A phenylalanine on a helical face, with threonine, alanine and glycine nearby and acidic residues around them, was the most distinctive feature of this site. The target was a hemerythrin-like domain-containing protein from Pseudomonadota, and the starting design was a 92-residue minibinder.

Target sequence: MKNLIWTDNLNTGIDVIDNQHKRIVDYINKLYHVHNNNAGKVAMKDVIDELVDYTLTHFAFEEGMLDDYHYARLDEHKALHEQFAAQVRELRDRFDASESASVELNNLMVTWLFNHILHEDAKYVPVVPKSKH

Starting binder: QEERSEAEEDFHFLRRFLKRFADRLSKYLRRYPRDEVLEEFDEIDFSDLDDEDIDEEELERIFRRLIRFAKRNFGFPLDEVLEELRERRRRQ

In silico complex, binder last:
């Protein structure tokens, strides 16, 4: 189970997106803490549901924003989101039968989110105006 | 001459974005369902968003229901994030 620390290189410069990414990181770290504190299956399932639902809602928002800005590679970006969502759904569904799915989900979320922000989200930054400081 | 006001452009943006967001969210929620969340989502009637002539009161009603749904179920502050996106568009 991994804890993810926010670093400045994860910032896209798009405040609404950066705030949503930080909330996903908060849920990832909440799952880490619930697991390490042995808070029980119900508490872990609640955090998994929050993490997954927030992530899918974030995908829906991000895709809508990119459509509004006419991002040329939106279909490719959506495909990455859908592929990841399928993996996440499988792990959430398996958790009732095997609590080790929470460790797999945490590892998947940490690895995927970090790489997706740094490599795939970075590609759309030029088409979205940056937030004022 | 025909001229769109800032309020009229905001209205059109809100309707289009809510339609896109609701459609995408529906797709994710149905493919990866949690029964209680999906049942609550289905209580919101989004069909009027397809009407370009939807009145402001109807659009606001749909928006408020979606705000409550997203905040209650996901802690997602849809009203705040949309306002930030609207402000960004105005300054282009």
């Amino acid at each position: 189970m991994k804890n993810l620390i926010w670093t400045d290189n994860l910032n896209t410069g798009i405040d609404v997106i950066d705030n949503q990414h930080k909330r996903i990181v908060d849920y990832i770290n909440k799952l880490y803490h619930v697991h390490n504190n042995n808070a029980g299956k119900v508490a872990m399932k609640d955090v998994i549901d929050e993490l997954v639902d927030y992530t899918l809602t974030h995908f829906a928002f991000e895709e809508g924003m990119l459509d509004d800005y006419h991002y040329a590679r939106l279909d490719e970006h959506k495909a990455l989101h859908e592929q990841f969502a399928a993996q996440v759904r499988e792990l959430r569904d398996r958790f009732d039968a095997s609590e080790s799915a929470s460790v797999e989900l945490n590892n998947l979320m940490v690895t995927w989110l970090f790489n997706h922000i740094l490599h795939e989200d970075a590609k759309y930054v030029p088409v979205v105006p940056k937030s004022k400081h | 001459q025909e001229e769109r006001s800032e309020a009229e452009e905001d209205f059109h943006f809100l309707r289009r974005f809510l339609k896109r967001f609701a459609d995408r969210l529906s797709k994710y929620l149905r493919r990866y369902p949690r029964d209680e969340v999906l049942e609550e989502f289905d209580e919101i009637d989004f069909s009027d968003l397809d009407d370009e002539d939807i009145d402001e009161e109807e659009l606001e009603r749909i928006f408020r229901r979606l705000i409550r749904f997203a905040k209650r179920n996901f802690g997602f502050p849809l009203d705040e994030v949309l306002e930030e996106l609207r402000e960004r568009r105005r300054r282009q």

All structures and outcomes here were computed predictions, untested by experiment. Each variant was made from the baseline, the best design so far, and its substitutions were carried forward only where stated.

## Variant 1: Phe76Gln

Binder Phe76, in a loop, lay against target Gln20, Tyr54, Thr57 and the site's distinctive Phe61. The bottom line on Phe76Gln was much poorer predicted binding. Glutamine made no lasting contact, suggesting that a polar amide could not replace the ring's broad nonpolar surface.

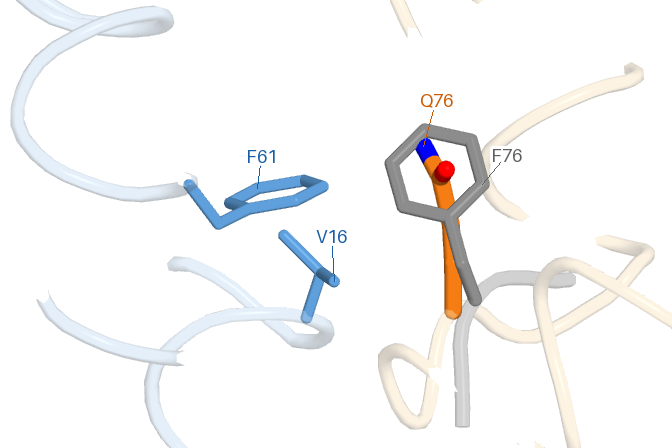
Phe76Gln is shown with the old binder laid onto the new pose, the old side chain gray, the new one orange, and target Val16 and Phe61 blue. The close-ups each come from a single predicted structure, whose polar contacts are dashed; the discussion ignores those that don't recur across predictions.

## Variant 2: Arg24Lys, Lys27Glu, Phe76Tyr

In the binder's first helix, Arg24 formed a salt bridge with target Asp67, and Lys27 with Glu82; Phe76 lay by target Phe61. With Arg24Lys, Lys27Glu and Phe76Tyr, predicted binding weakened. Lys24 lacked the bridge, and Glu27 paired with target Lys78 but approached the like-charged Glu82. Tyr76 hydrogen-bonded to target Gln20 and left Phe61. Poorer charge pairing may have contributed.

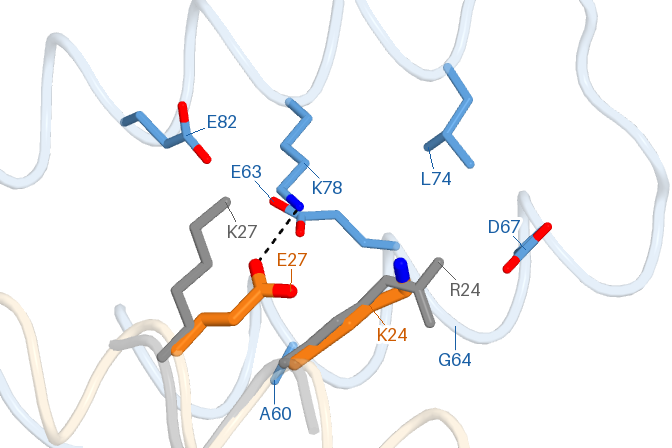
Arg24Lys and Lys27Glu appear with target Glu63, Asp67, Lys78 and Glu82.

## Variant 3: Arg24Glu, Arg34Asn, Arg88Asn

Binder Arg24 paired with target Asp67, loop residue Arg34 with target Asp49 and Asp53, and fifth-helix Arg88 touched target Pro129 and Ser131. Together, Arg24Glu, Arg34Asn and Arg88Asn were predicted to be affinity-lowering. Asn88 kept hydrogen bonds to the same partners, but Asn34 disengaged, and Glu24 bridged to target Lys78 while sitting near Glu63. Removing positive charge opposite an acidic surface was a likely cost.

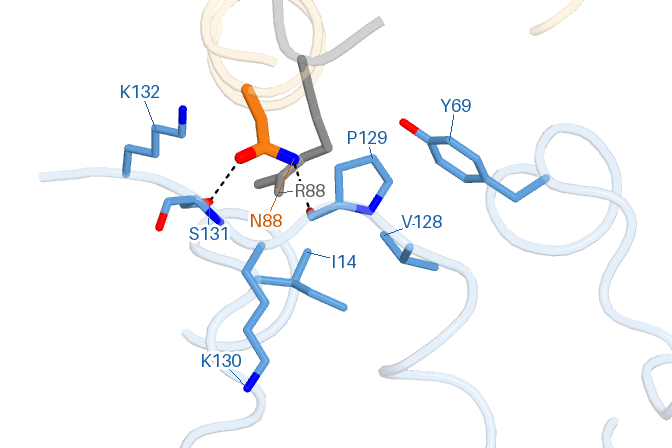
Arg88Asn appears with target Pro129 and Ser131.

## Variant 4: Tyr28Asn, Phe74Tyr

Binder Tyr28, in the first helix, nestled among target Leu56, Phe59, Ala60 and Ala85 and hydrogen-bonded to Glu63. Fourth-helix Phe74 touched target Asp53 and Thr57. The predicted effect of Tyr28Asn and Phe74Tyr on binding, against the baseline, was a large reduction. The binder could not be placed reliably, so its contacts gave no explanation, though losing the Tyr28 ring was the more drastic chemical change.

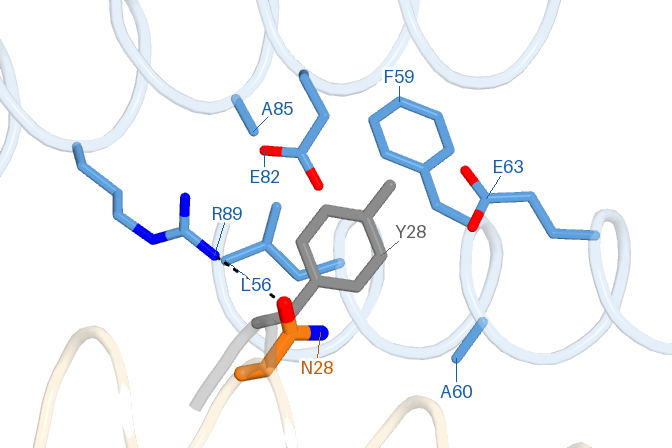
Tyr28Asn appears with target Leu56, Phe59, Glu63 and Ala85.

## Variant 5: Leu25Trp, Arg91Trp

Binder Leu25, in the first helix, rested on target Thr57 and Ala60, while Arg91, near the chain's end, met target Lys132. Leu25Trp and Arg91Trp came out with far poorer predicted binding. Both tryptophans kept those partners, and Trp25 hydrogen-bonded to Thr57, but binder Phe21 and Phe74 lost that threonine. The bulky indole may have crowded its neighbours away.

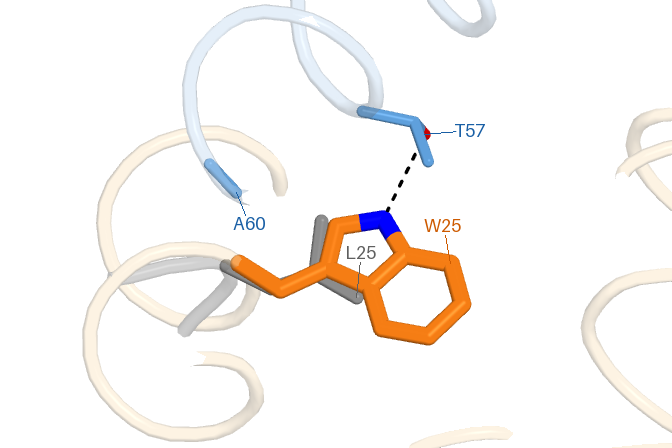
Leu25Trp appears with target Thr57 and Ala60.

## Variant 6: Phe13His, Leu25Gly

Along the binder's first helix, Phe13 touched target Asp68, and Leu25 covered target Thr57 and Ala60. With Phe13His and Leu25Gly, modelled binding weakened sharply, and no dependable complex emerged. Glycine offers no side chain for packing and tends to destabilize helices, although the histidine could also have mattered.

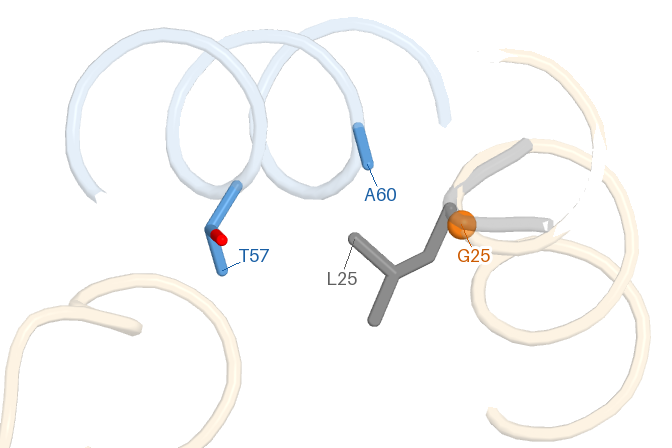
Leu25Gly is laid onto the earlier pose, beside target Thr57 and Ala60.

## Variant 7: Arg20Lys, Phe21Met, Val81Trp

Binder Arg20 paired with target Asp67, while first-helix Phe21 and fifth-helix Val81 converged on target Phe61. The combination of Arg20Lys, Phe21Met and Val81Trp was computed to be strongly affinity-lowering. Its placement was too uncertain to interpret, but removing one ring and adding a larger one plausibly upset the fit around Phe61.

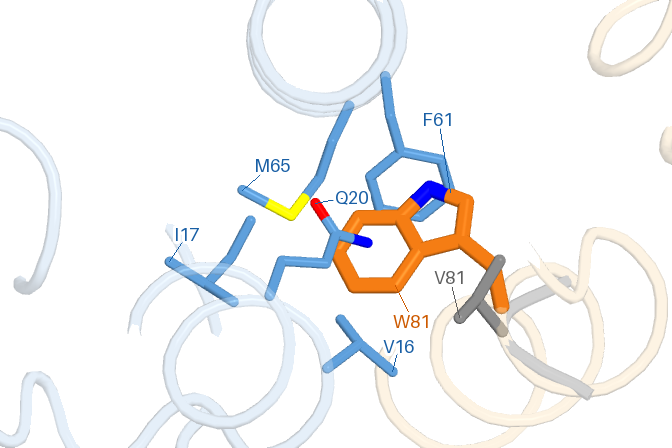
Val81Trp is laid onto the earlier pose, near target Val16, Phe61 and Met65.

## Variant 8: Tyr32Met

Binder loop residue Tyr32 touched target Leu56, Ala85, Ala86 and Arg89, with hydrogen bonds to Ala86 and Arg92. The effect of Tyr32Met on predicted binding was an improvement, and it entered the baseline. Methionine gave up those bonds but reached target Val52 and Val88. Its flexible, nonpolar chain probably fitted this hydrophobic patch better than a rigid ring.

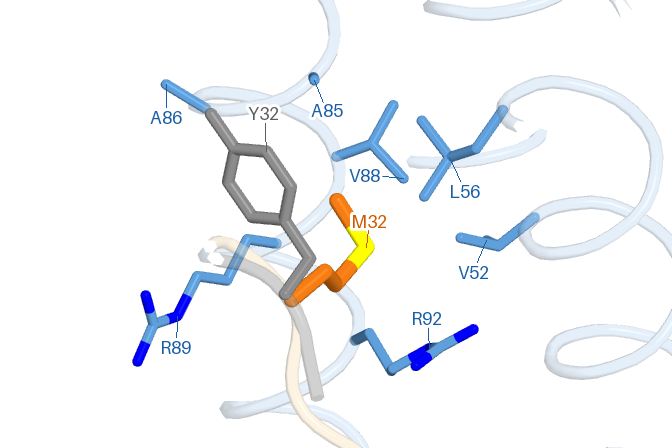
Tyr32Met appears with target Val52, Leu56, Ala85 and Val88.

## Variant 9: Arg34Lys, Phe76Arg

Binder Arg34 bridged target Asp49 and Asp53, and Phe76 covered the patch around target Tyr54. The verdict on Arg34Lys and Phe76Arg was much poorer predicted binding. The binder sat differently, and neither new residue held a contact. As with glutamine, a strongly polar group probably suited position 76 badly, though the lysine's share was unknown.

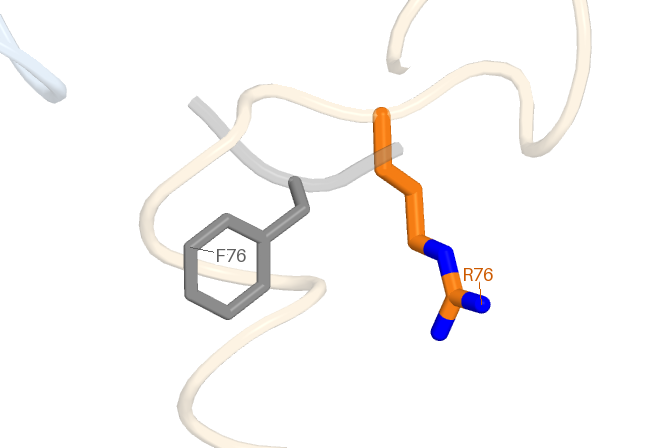
Phe76Arg is shown with the old binder laid onto the new pose and no target residue close enough to draw.

## Variant 10: Phe13Met, Tyr28Met, Glu84Lys

Binder Phe13 touched target Asp68, Tyr28 bonded to target Glu63, and fifth-helix Glu84 lay on target Val16 near Asp15. With Phe13Met, Tyr28Met and Glu84Lys, predicted binding fell steeply. In a changed pose, Met13 met target Phe61, Met65 and Tyr69, while Met28 and Lys84 had no stable partners. Loss of the tyrosine was again a plausible cause.

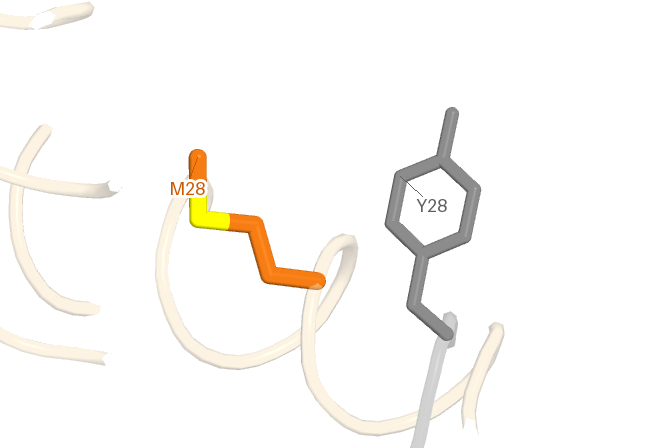
Tyr28Met is shown with the old binder laid onto the new pose and no target residue in drawing range.

## Variant 11: Val81Ala, Leu82Ile

In the binder's fifth helix, Val81 touched target Val16 and Phe61, and Leu82 only grazed Phe61. Val81Ala with Leu82Ile was predicted to be affinity-enhancing, and both were kept. Ala81 still met Phe61, Ile82 remained marginal, and binder Phe76 gained target His58. A smaller residue at 81 may have let the loop settle, but neither substitution was tested alone.

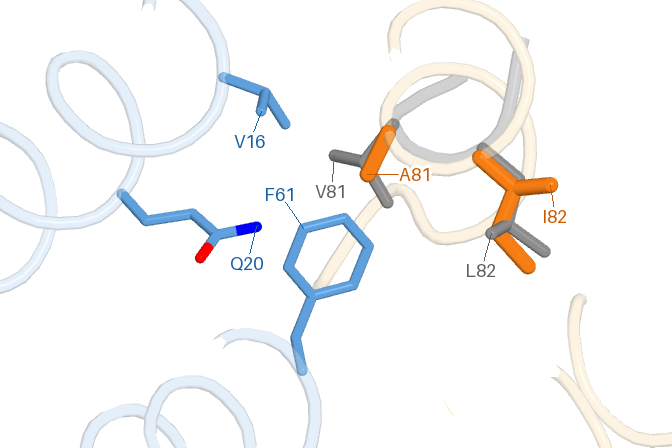
Val81Ala and Leu82Ile appear with target Val16, Gln20 and Phe61.

## Variant 12: Phe21Trp, Phe76Ile

Binder Phe21 and Phe76 both pressed against target Thr57 and Phe61. The effect of Phe21Trp and Phe76Ile on computed binding was a large reduction. Trp21 kept its partners, but the binder shifted, Ile76 disengaged, and other first-helix contacts were lost. Short, branched isoleucine may have lacked reach, or tryptophan may have displaced the helix.

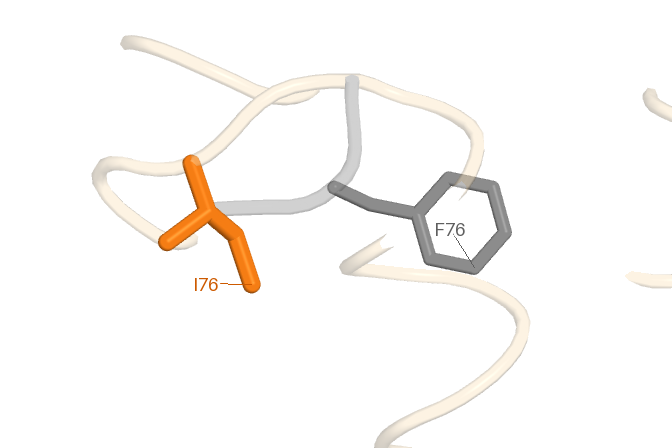
Phe76Ile is shown with the old binder laid onto the new pose and no target residue near enough to include.

## Variant 13: Lys27Tyr, Gly75Gln, Arg88Leu

Binder Lys27 paired with target Glu82, loop residue Gly75 brushed target Tyr54, and Arg88 hydrogen-bonded to target Pro129 and Ser131. The bottom line on Lys27Tyr, Gly75Gln and Arg88Leu was improved predicted binding, and all joined the baseline. Binder Tyr27 lay against Glu82, Leu88 against Pro129, and Gln75 hydrogen-bonded to the target's own Tyr27. Together these apparently outweighed the lost polar interactions, including binder Arg31's bridge to Glu82.

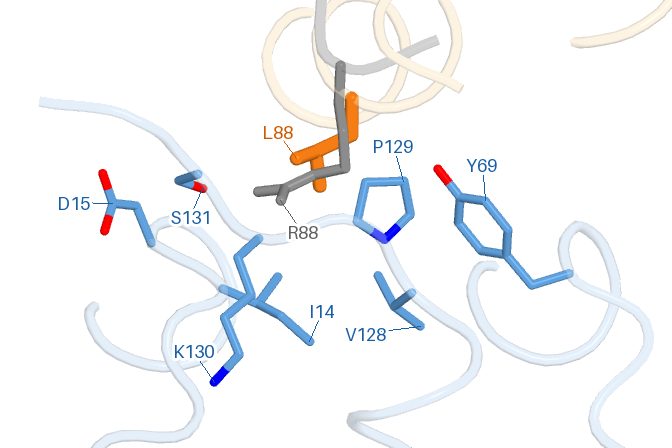
Arg88Leu appears with target Tyr69, Val128 and Pro129.

## Variant 14: Phe13Arg, Leu25Phe, Leu88Ala

Binder Phe13, Leu25 and Leu88 touched target Asp68, Thr57 and Pro129, respectively. With Phe13Arg, Leu25Phe and Leu88Ala, predicted binding weakened greatly. No trustworthy pose remained to show why, although the result fitted a preference for leucine's size at position 25.

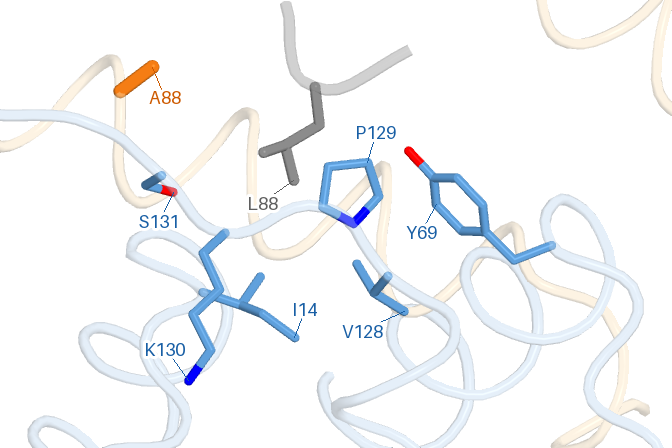
Leu88Ala is laid onto the earlier pose, near target Val128 and Pro129.

## Variant 15: Arg20Tyr, Ala81Gly

Binder Arg20 formed a salt bridge with target Asp67, and Ala81 touched target Phe61. Arg20Tyr with Ala81Gly was predicted to be roughly affinity-preserving, and the baseline stood. Tyr20 spread over target Glu63, Gly64 and Asp67 and hydrogen-bonded to Lys78, while Gly81 made only glancing contact. Gains and losses may have cancelled.

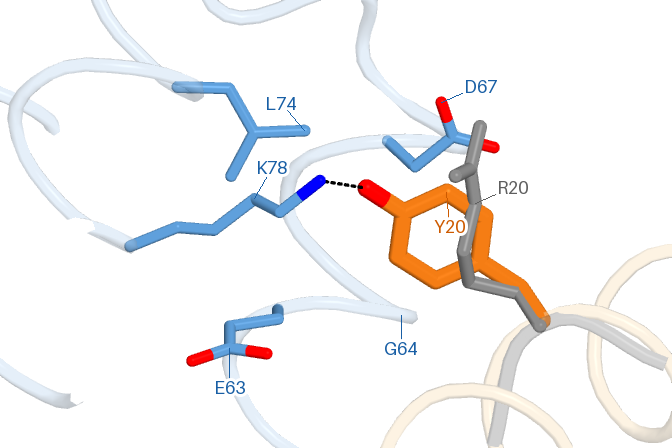
Arg20Tyr appears with target Glu63, Gly64, Asp67 and Lys78.

## Variant 16: Pro33Glu, Phe76Met

Binder loop residue Pro33 had no regular partner, whereas Phe76 touched target Gln20, Tyr54, Thr57, His58 and Phe61. The predicted effect of Pro33Glu and Phe76Met on binding was about neutral, and neither was kept. Glu33 bridged to target Arg89, while binder Arg34 lost its bridge to Asp49. Met76 still reached Tyr54 and Thr57, perhaps preserving enough nonpolar packing.

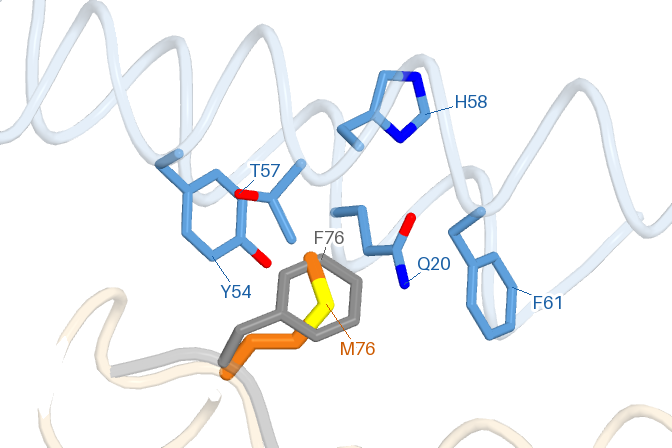
Phe76Met appears with target Tyr54, Thr57, His58 and Phe61.

## Variant 17: Arg20Ser, Phe76Tyr, Glu84Lys

Binder Arg20 paired with target Asp67, Phe76 lay beside target Tyr54, and Glu84 touched target Val16. Arg20Ser, Phe76Tyr and Glu84Lys left predicted binding essentially unaffected, and the baseline stayed. Ser20 scarcely reached the target, Lys84 retained Val16, and Tyr76 kept most of the ring's packing while hydrogen-bonding to target Gln20. The Arg20 bridge seemed dispensable here, and the earlier losses involving Phe76Tyr or Glu84Lys may have come from their companion substitutions.

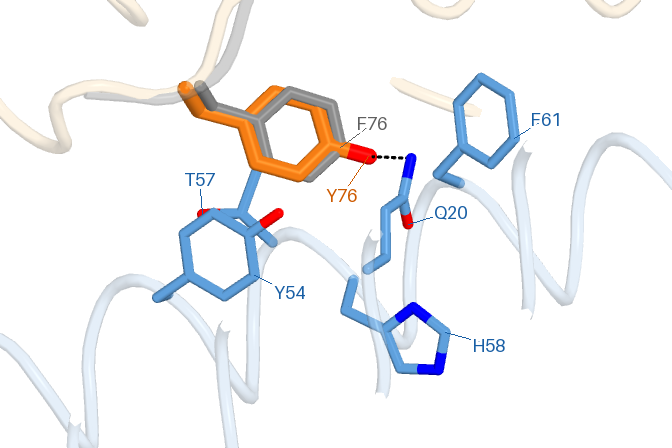
Phe76Tyr appears with target Gln20, Tyr54, Thr57 and Phe61.

## Variant 18: Arg24Trp, Tyr28Phe

Binder Arg24 by now bridged target Glu63 and Glu82, and Tyr28 also bonded to Glu63. With Arg24Trp and Tyr28Phe, modelled binding weakened severely. Trp24 lay on target Thr57 and Ala60, Phe28 kept only target Leu56, and binder Leu25 lost Thr57. Leaving Glu63 without these polar partners probably hurt, as might the indole's bulk.

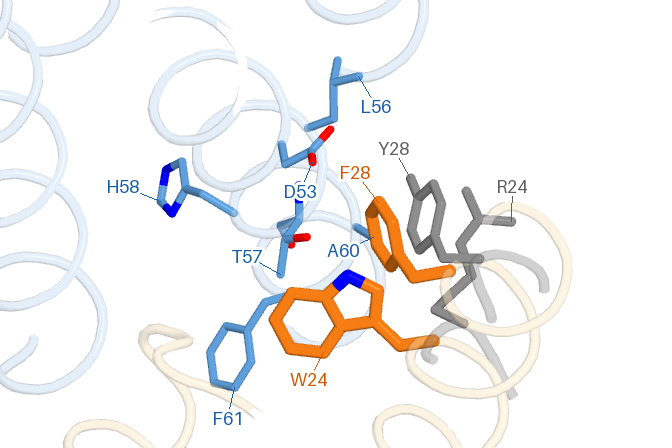
Tyr28Phe and Arg24Trp are shown with the old binder laid onto the new pose, near target Leu56, Thr57 and Ala60.

## The resulting design

The best design was variant 13, which carried Lys27Tyr, Tyr32Met, Gly75Gln, Val81Ala, Leu82Ile and Arg88Leu. It was predicted to bind far better than the start, with a confidently modelled interface.

Final binder: QEERSEAEEDFHFLRRFLKRFADRLSYYLRRMPRDEVLEEFDEIDFSDLDDEDIDEEELERIFRRLIRFAKRNFQFPLDEAIEELRELRRRQ

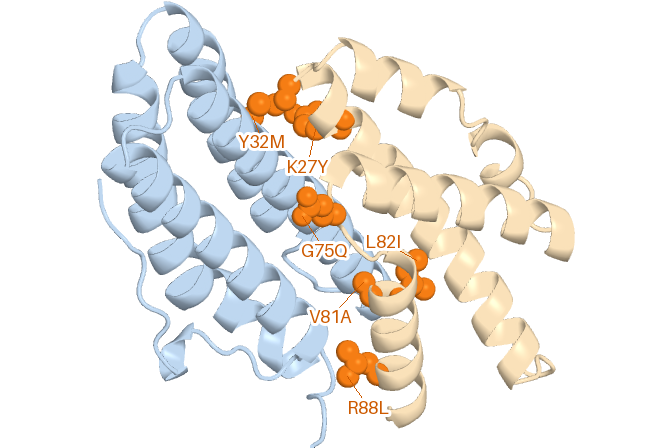
The final complex shows the target in pale blue and the binder in pale orange, with substituted side chains as orange spheres.

The predictions favored a nonpolar core, with binder Phe17, Phe21, Phe76 and Leu85 around target Phe61, and Leu25 on target Thr57. They also favored tyrosine at binder position 28, bonded to target Glu63, and arginines at 24 and 34 facing acidic residues. The clearest evidence, from single substitutions, supported flexible methionine at 32 and phenylalanine over glutamine at 76, where tyrosine and methionine were tolerated in combinations. A small residue at 81, tyrosine at 27, glutamine at 75 and leucine at 88 were favored only as parts of groups, while positions 20 and 84 appeared permissive.

The predictions disfavored strongly polar or short, branched side chains at binder position 76, added bulk at 21, 25 or 81, glycine at 25, and replacement of Phe13, Arg24 or Tyr28, though most of these warnings rested on substitutions made together.